Interviewer: The target is a zinc finger CGNR domain-containing protein, with this sequence: MAVRAVELCVALLHEQPTVSSVTEVLRRHGEHGDLGLDDSDVAAMRAAAARLRDVLGAGDAGAAAGLLNGLLSEAGRPPRLTSHRGTTSWHLHVDSGDDASWGEWFLASSAMALAVLVADHQRVPGGLCASAGCGRPYLDLGGGSPRRYCSARCATRERVAAHRSRTPR

The starting nanobody is: QVQLQESGGGLVQAGGSLRLSCAASGESISSFDMGWYRQAPGKEREFVAAISSVGFTSYRDSVKGRFTISRDNAKNTVYLQMNSLKPEDTAVYYCAAESWGKTGDEVYWGQGTQVTVSS

Predicted starting complex, target first:
């Protein structure tokens, strides 16, 4: 859920979203059949993505939690724990009944996933790329030095830019 | 659809080790929660270990400390390292890919690999 949330935020906010491109991201993340996405769905998902990006850009865990609590309150779909009668691992689930729009489901499921990461890691679970002009959200799942960039490409771009700004007269 | 193929099972003496592999094809596993389950003859399929798409691991109590689940998304593969094997671990082991989506929750199963632990 969290990986999908961040990839959708990038596709919706940083990669000129279309019904086709957003549908492709959703299919890469396991959605099947006719998704029935339309332009109003993309617009609603973009609005949700902007709010999820603000969570990843929060200054600390408290700010992220405040934003997430607002999102969770607005979602209106309580999560439930399930193991499908023991056939799967225990996980949190947001029911996707016929009355949930893609925007509503995206917001609820993504806010839940990020909230779990905050509760487990006690910090903002990612950030916004520090490369000038980028600002793409990324996840930071631990296991190393804190990330500052969404990709090696952006890290390289900033190293080159820093070198140029130090060039002697 | 994702398709799963387990390997690495076999016959091993009690106290021995095996490493199971689950090779995925058709789709990337990067967004799936992945799991290992097992079924002994005449018993229900039971949970063994899981690893979420973000790396959180969980284990059945009886295998904690002996089994380690891991994933390599670049190789599209999930592993189960099984150490200090006991006769009670004898079962067919199944890999599962679990997707929690708006269009439905899906679980994709492998064909299974037999693990037999002799006393």
């Amino acid at each position: 859920m969290a990986v999908r949330a961040v990839e959708l935020c990038v596709a919706l906010l940083h990669e000129q979203p279309t019904v086709s491109s957003v549908t492709e991201v959703l299919r890469r993340h396991g959605e099947h059949g006719d998704l029935g996405l339309d332009d109003s769905d993309v617009a609603a998902m973009r609005a949700a993505a902007a709010r999820l990006r603000d969570v990843l850009g929060a200054g600390d865990a408290g700010a992220a939690a405040g934003l997430l609590n607002g999102l969770l309150s607005e979602a209106g779909r309580p999560p439930r724990l399930t193991s499908h009668r023991g056939t799967t691992s225990w996980h949190l689930h947001v029911d996707s009944g016929d009355d949930a729009s893609w925007g509503e489901w995206f917001l609820a499921s993504s806010a839940m996933a990020l909230a779990v990461l905050v509760a487990d890691h006690q910090r903002v679970p990612g950030g916004l790329c520090a490369s000038a002009g980028c600002g793409r959200p990324y996840l930071d799942l631990g296991g190393g030095s804190p990330r500052r960039y969404c990709s090696a490409r952006c890290a390289t771009r900033e190293r080159v830019a820093a070198h140029r700004s130090r060039t002697p007269r | 659809q994702v398709q799963l193929q387990e390997s690495g099972g076999g016959l091993v003496q009690a106290g021995g080790s095996l490493r199971l592999s689950c090779a995925a094809s058709g789709e990337s596993i990067s967004s799936f929660d992945m799991g290992w389950y097992r079924q002994a003859p005449g018993k229900e399929r039971e949970f063994v270990a899981a690893i979420s798409s973000v790396g959180f691991t969980s284990y059945r109590d009886s295998v904690k400390g002996r089994f380690t689940i891991s994933r390599d998304n670049a190789k599209n593969t999930v592993y189960l390292q099984m150490n200090s094997l006991k006769p009670e671990d004898t079962a067919v082991y199944y890999c599962a890919a679990e997707s929690w989506g708006k269009t439905g929750d899906e679980v994709y199963w492998g064909q299974g690999t037999q693990v037999t632990v002799s006393s």

Designer: All structures, and the effect of every sequence change, come from computational prediction rather than measurement.

Interviewer: What happens with S53D and W100Y in the binder?

Designer: Predicted binding is improved, and this becomes the working design. In CDR2, S53 only grazes the target, whereas aspartate hydrogen-bonds to the backbone of target A2 and V3. In CDR3, tyrosine keeps tryptophan's contact with target H91, gives up H84 and T88, and bonds through its backbone to R4. This mutant alone cannot apportion the credit.

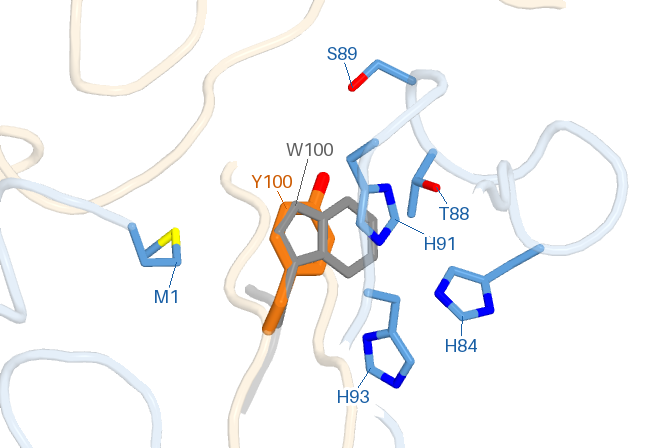
W100Y near target H84, T88 and H91, with the old side chain gray, the new one orange and target residues blue. Throughout, dashed lines are the polar contacts of just the one model drawn; the description keeps to bonds found in a majority of the models.

Interviewer: And adding S30R, G101I and D105W?

Designer: Predicted binding is essentially unchanged, so none is kept. Positions 30 and 101 previously make little contact; now arginine forms a salt bridge with target E7, and isoleucine rests against target G30 and E31. However, the arginine nears positively charged target R28, and tryptophan loses aspartate's hydrogen bond to target H84. Gains and losses may cancel.

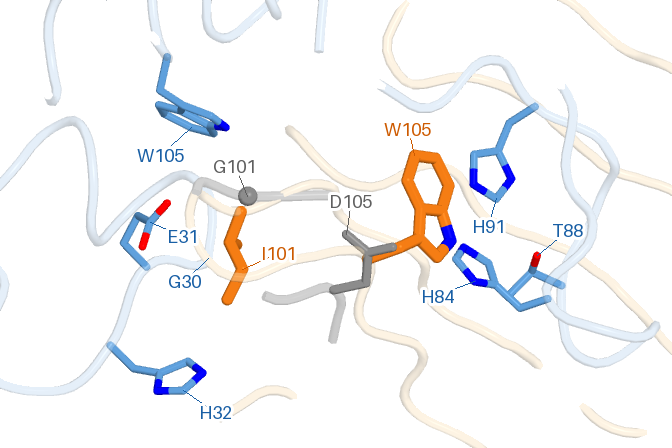
D105W and G101I with target G30, E31, H84 and H91.

Interviewer: What about S31N, F56M and E106T?

Designer: The predicted effect is positive, and all three enter the working design. In CDR1, asparagine trades serine's contact with target V3 for packing and a hydrogen bond at R28. Methionine keeps target D120 and H121 but lets go of V116 and L117, while threonine makes less contact than glutamate with target H32. These contacts do not single out a cause.

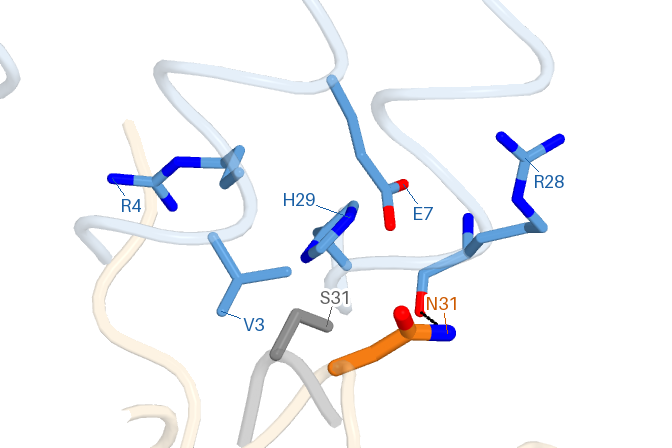
S31N with target V3, R28 and H29.

Interviewer: How do Y100S and D105N fare?

Designer: They are expected to hurt badly, and are dropped. Serine loses tyrosine's packing against target M1 and H91 and its hydrogen bond to S89. Binder D105 hydrogen-bonds to target H84, H91 and H93, while the similarly sized asparagine keeps none of those bonds. The histidines may prefer a charged partner, though either substitution could be responsible.

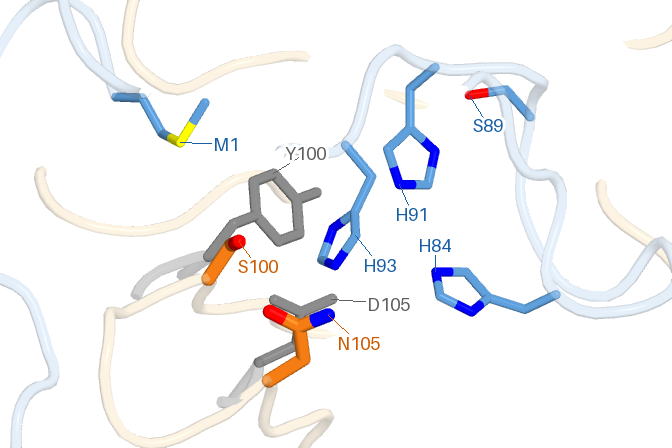
Y100S and D105N with target M1, H84, S89, H91 and H93.

Interviewer: What do N31V, M56I and E98G do?

Designer: Predicted binding is greatly reduced, so the working design stands. E98, in the binder's CDR3, lies against target T88 and hydrogen-bonds to both the backbone and side chain of S89. Glycine has no side chain to do this. Valine also loses the bonds to target R28 and H29, and isoleucine only skims target L117 and D120.

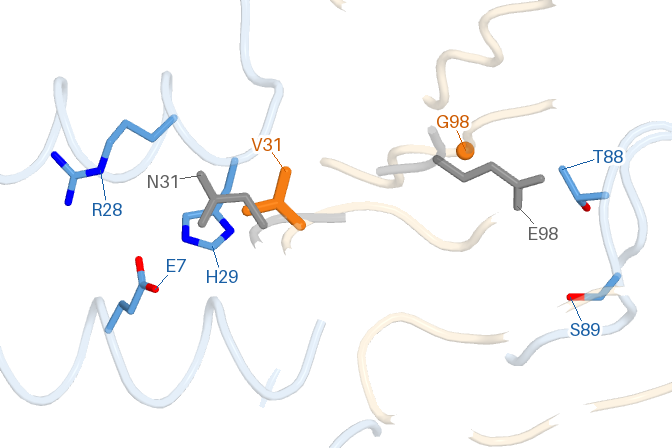
N31V and E98G with target R28, H29, T88 and S89.

Interviewer: And N31F, M56I and E98A?

Designer: The predicted effect is strongly negative, and nothing is kept. Phenylalanine meets target V3 and H29 without asparagine's hydrogen bonds, isoleucine retains only target D120, and alanine cannot bond to target S89 as glutamate does. Lost polar contacts are a plausible cause, but both these mutants also share M56I.

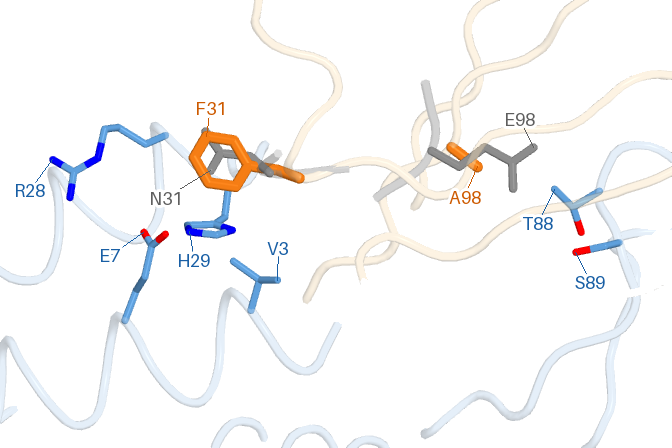
N31F and E98A with target V3, H29, T88 and S89.

Interviewer: What about K102G alone?

Designer: Predicted binding is sharply reduced, so lysine stays. This CDR3 side chain lies against target S101, W102 and W105 and hydrogen-bonds to the backbone of target A100. With glycine, the binder cannot be placed reliably. Lysine's long chain and positive tip suit aromatic surroundings, and probably anchor the loop.

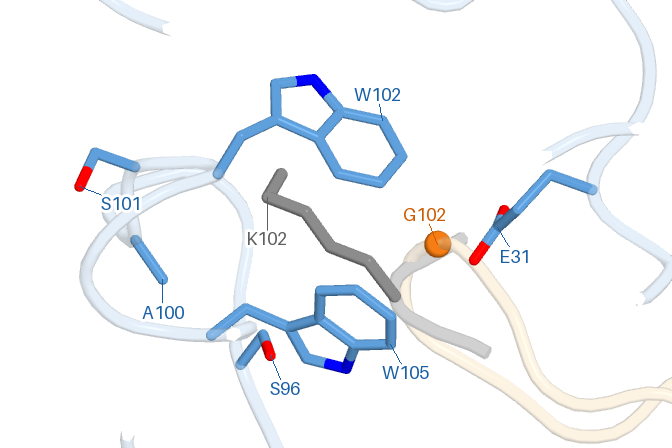
K102G, laid onto the earlier design's pose, with target A100, S101, W102 and W105.

Interviewer: How about N31I, F32Y and Y100F?

Designer: That combination is expected to hurt and is set aside. Isoleucine touches target H29 but loses asparagine's hydrogen bonds, and binder position 32 goes from faint contact to nothing steady. Phenylalanine at 100 still meets target H91 and adds T88, but lacks the hydroxyl for bonding to S89. Any of these may contribute.

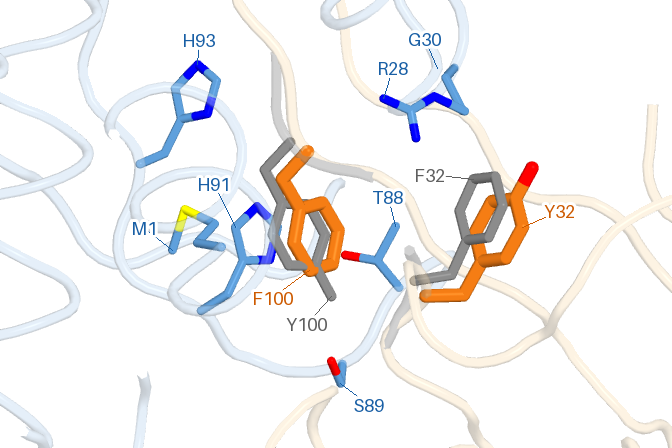
Y100F and F32Y with target R28, G30, S89 and H91.

Interviewer: What does G101D do?

Designer: Its predicted effect is strongly negative, and glycine remains. Binder G101 only brushes target R4, E31 and W105. The mutant has no dependable pose, so contacts cannot explain the result. Aspartate might be repelled by target E31 or disturb the loop's shape. Size alone seems less likely, since an earlier mutant accommodates isoleucine here.

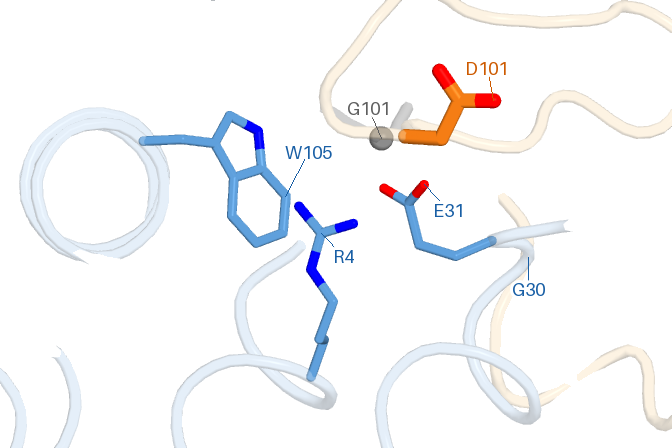
G101D with target R4, E31 and W105.

Interviewer: And D53W, M56Y and D105L?

Designer: Predicted binding is reduced, so the working design holds. The binder adopts a different pose: tryptophan contacts target L92, M112 and V116 instead of the N-terminus, and tyrosine meets L92 instead of D120 and H121. Leucine finds no lasting partner in place of the histidines. The new hydrophobic contacts apparently do not repay the lost polar ones.

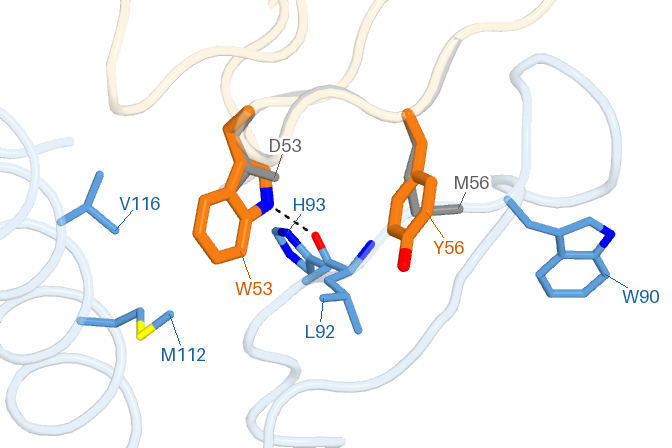
D53W and M56Y, with the old binder laid onto the new pose, near target L92, M112 and V116.

Interviewer: What comes of N31D, E98R and V107I?

Designer: They are expected to hurt severely, and none is adopted. No trustworthy pose emerges, so any explanation is tentative. Arginine reverses the charge of the residue that bonds to target S89, and aspartate adds a charge beside target R28 and H29. Binder V107 has only marginal contact with target T87 and T88 to lose.

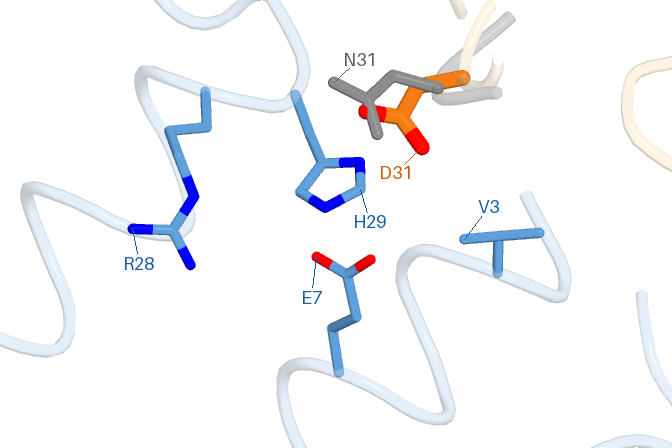
N31D with target E7, R28 and H29.

Interviewer: How does E98I with D105Q compare?

Designer: Predicted binding is much reduced, and both acidic residues stay. Isoleucine loses the hold on target T88 and S89, while glutamine leaves the target histidines and hardly reaches T87 and T88. Binder framework residue Y37 also loses its contacts with target T88 and S89, suggesting that this whole patch loosens.

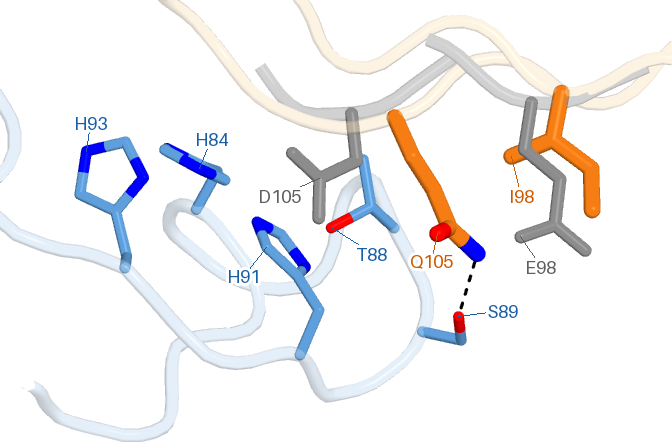
D105Q and E98I with target H84, T88, S89, H91 and H93.

Interviewer: What about N31S?

Designer: It is expected to help, so serine returns to the working design. It gives up asparagine's contacts with target R28 but nestles against V3, R4 and H29, hydrogen-bonding to that histidine. Binder E27 and F32 now meet target R28 and H29, respectively. The smaller residue may let CDR1 settle better, and the earlier gain probably belongs to F56M, E106T or both.

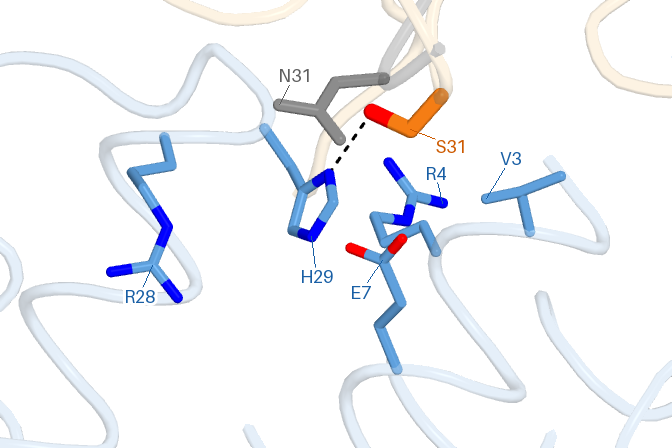
N31S with target V3, R4, R28 and H29.

Interviewer: And Y108N?

Designer: The predicted effect is very negative, so tyrosine is retained. At the end of CDR3, it both leans on and hydrogen-bonds to target H32. Asparagine, presumably too short, makes no stable contact. The new packing by binder E27 and F32 disappears too.

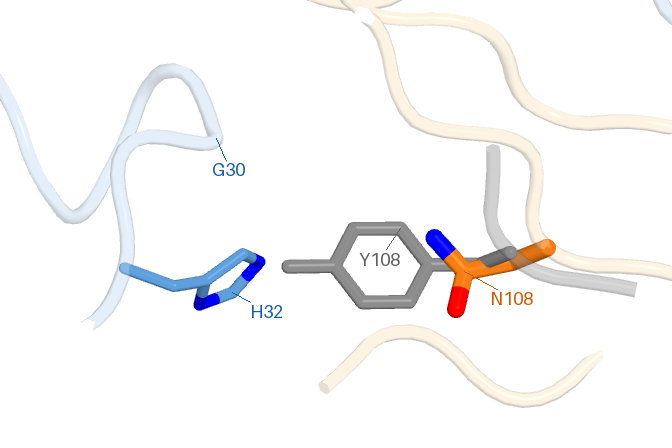
Y108N with target G30 and H32.

Interviewer: What happens with T103V?

Designer: Predicted binding is greatly reduced, and threonine stays in CDR3. Valine keeps the backbone bond to target E31 and the contact with target W102, even adding packing against E31 and L35. But it has a methyl in place of the hydroxyl that bonds to E31. With shapes so similar, that missing bond is the likely cause.

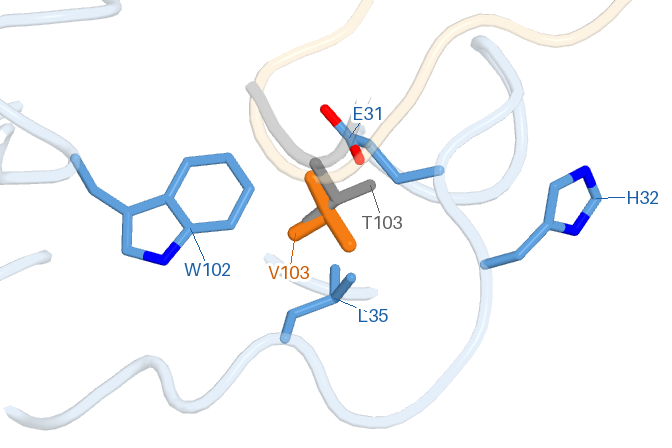
T103V with target E31, L35 and W102.

Interviewer: How do F32Y and D53S fare?

Designer: Together they are expected to hurt considerably, and neither is kept. Tyrosine loses phenylalanine's packing against target H29. Serine still touches target V3 but lacks aspartate's hydrogen bonds to the backbone of M1, A2 and V3.

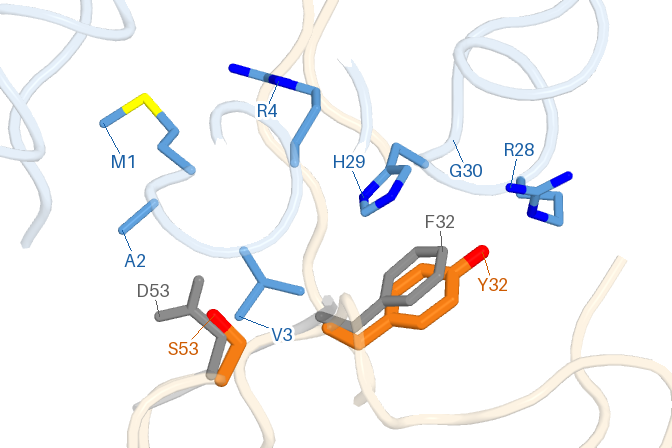
D53S and F32Y with target M1, A2, V3 and H29.

Interviewer: And D53S by itself?

Designer: The predicted effect is strongly negative here too, so aspartate remains. The same bonds to the target's N-terminal backbone vanish, along with some CDR1 packing. Backbone NH groups at the start of a helix lack partners, and a negative carboxylate probably caps them better than a hydroxyl does.

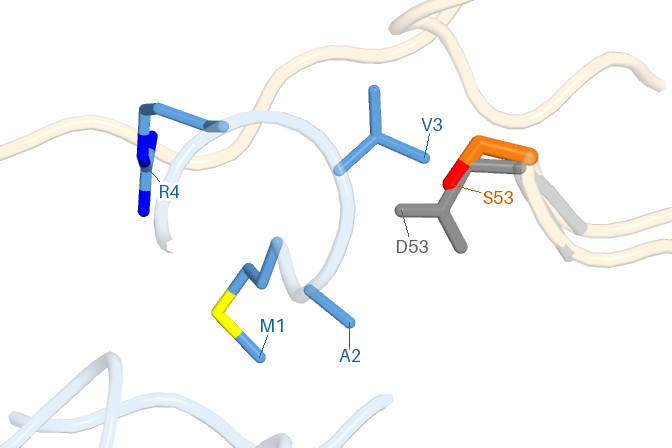
D53S with target M1, A2, V3 and R4.

Interviewer: What about F32R and D53R?

Designer: Predicted binding is heavily reduced, and both are rejected. The pose is too uncertain to read new contacts. One arginine replaces the ring against target H29 and the other the apparent helix cap, perhaps bringing positive charge too near target R4 and R28.

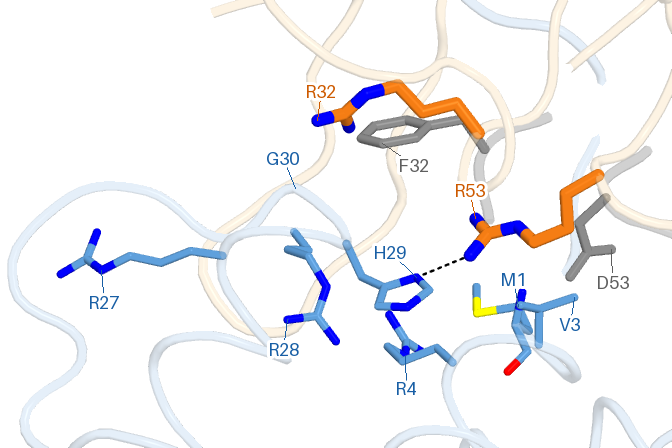
D53R and F32R with target M1, R4, R28 and H29.

Interviewer: Which design ranks best overall?

Designer: The working design carrying S53D, F56M, W100Y and E106T, with predicted binding greatly improved over the start and a confidently modelled interface: QVQLQESGGGLVQAGGSLRLSCAASGESISSFDMGWYRQAPGKEREFVAAISDVGMTSYRDSVKGRFTISRDNAKNTVYLQMNSLKPEDTAVYYCAAESYGKTGDTVYWGQGTQVTVSS

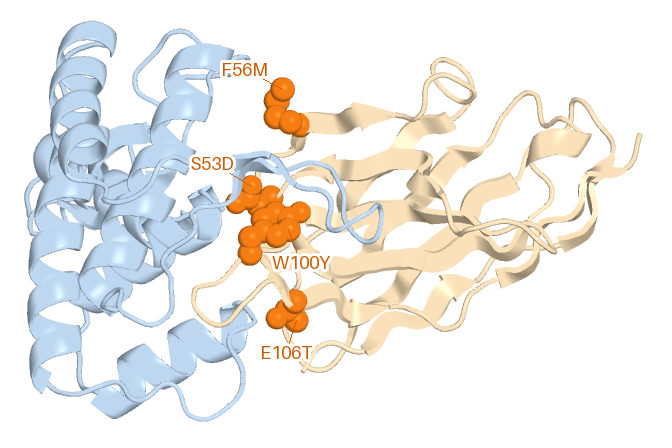
The whole final complex, with the target pale blue, the binder pale orange and side chains that differ from the start as orange spheres.

Interviewer: What does this target want from a binder?

Designer: The predictions favor precisely placed polar groups backed by packing. Single substitutions give the clearest evidence: aspartate at binder position 53 for the target's N-terminal backbone, serine at 31 beside target H29, lysine at 102 against the target tryptophans, threonine at 103 for target E31, and tyrosine at 108 for target H32.

Combined substitutions suggest, less directly, keeping binder E98 and Y100 for target S89 and its neighbors, binder D105 for the histidine cluster, and binder F32 against target H29. The predictions disfavor aspartate at 101, the combinations placing arginine at 32, 53 or 98, and trading these hydrogen bonds for hydrophobic contact.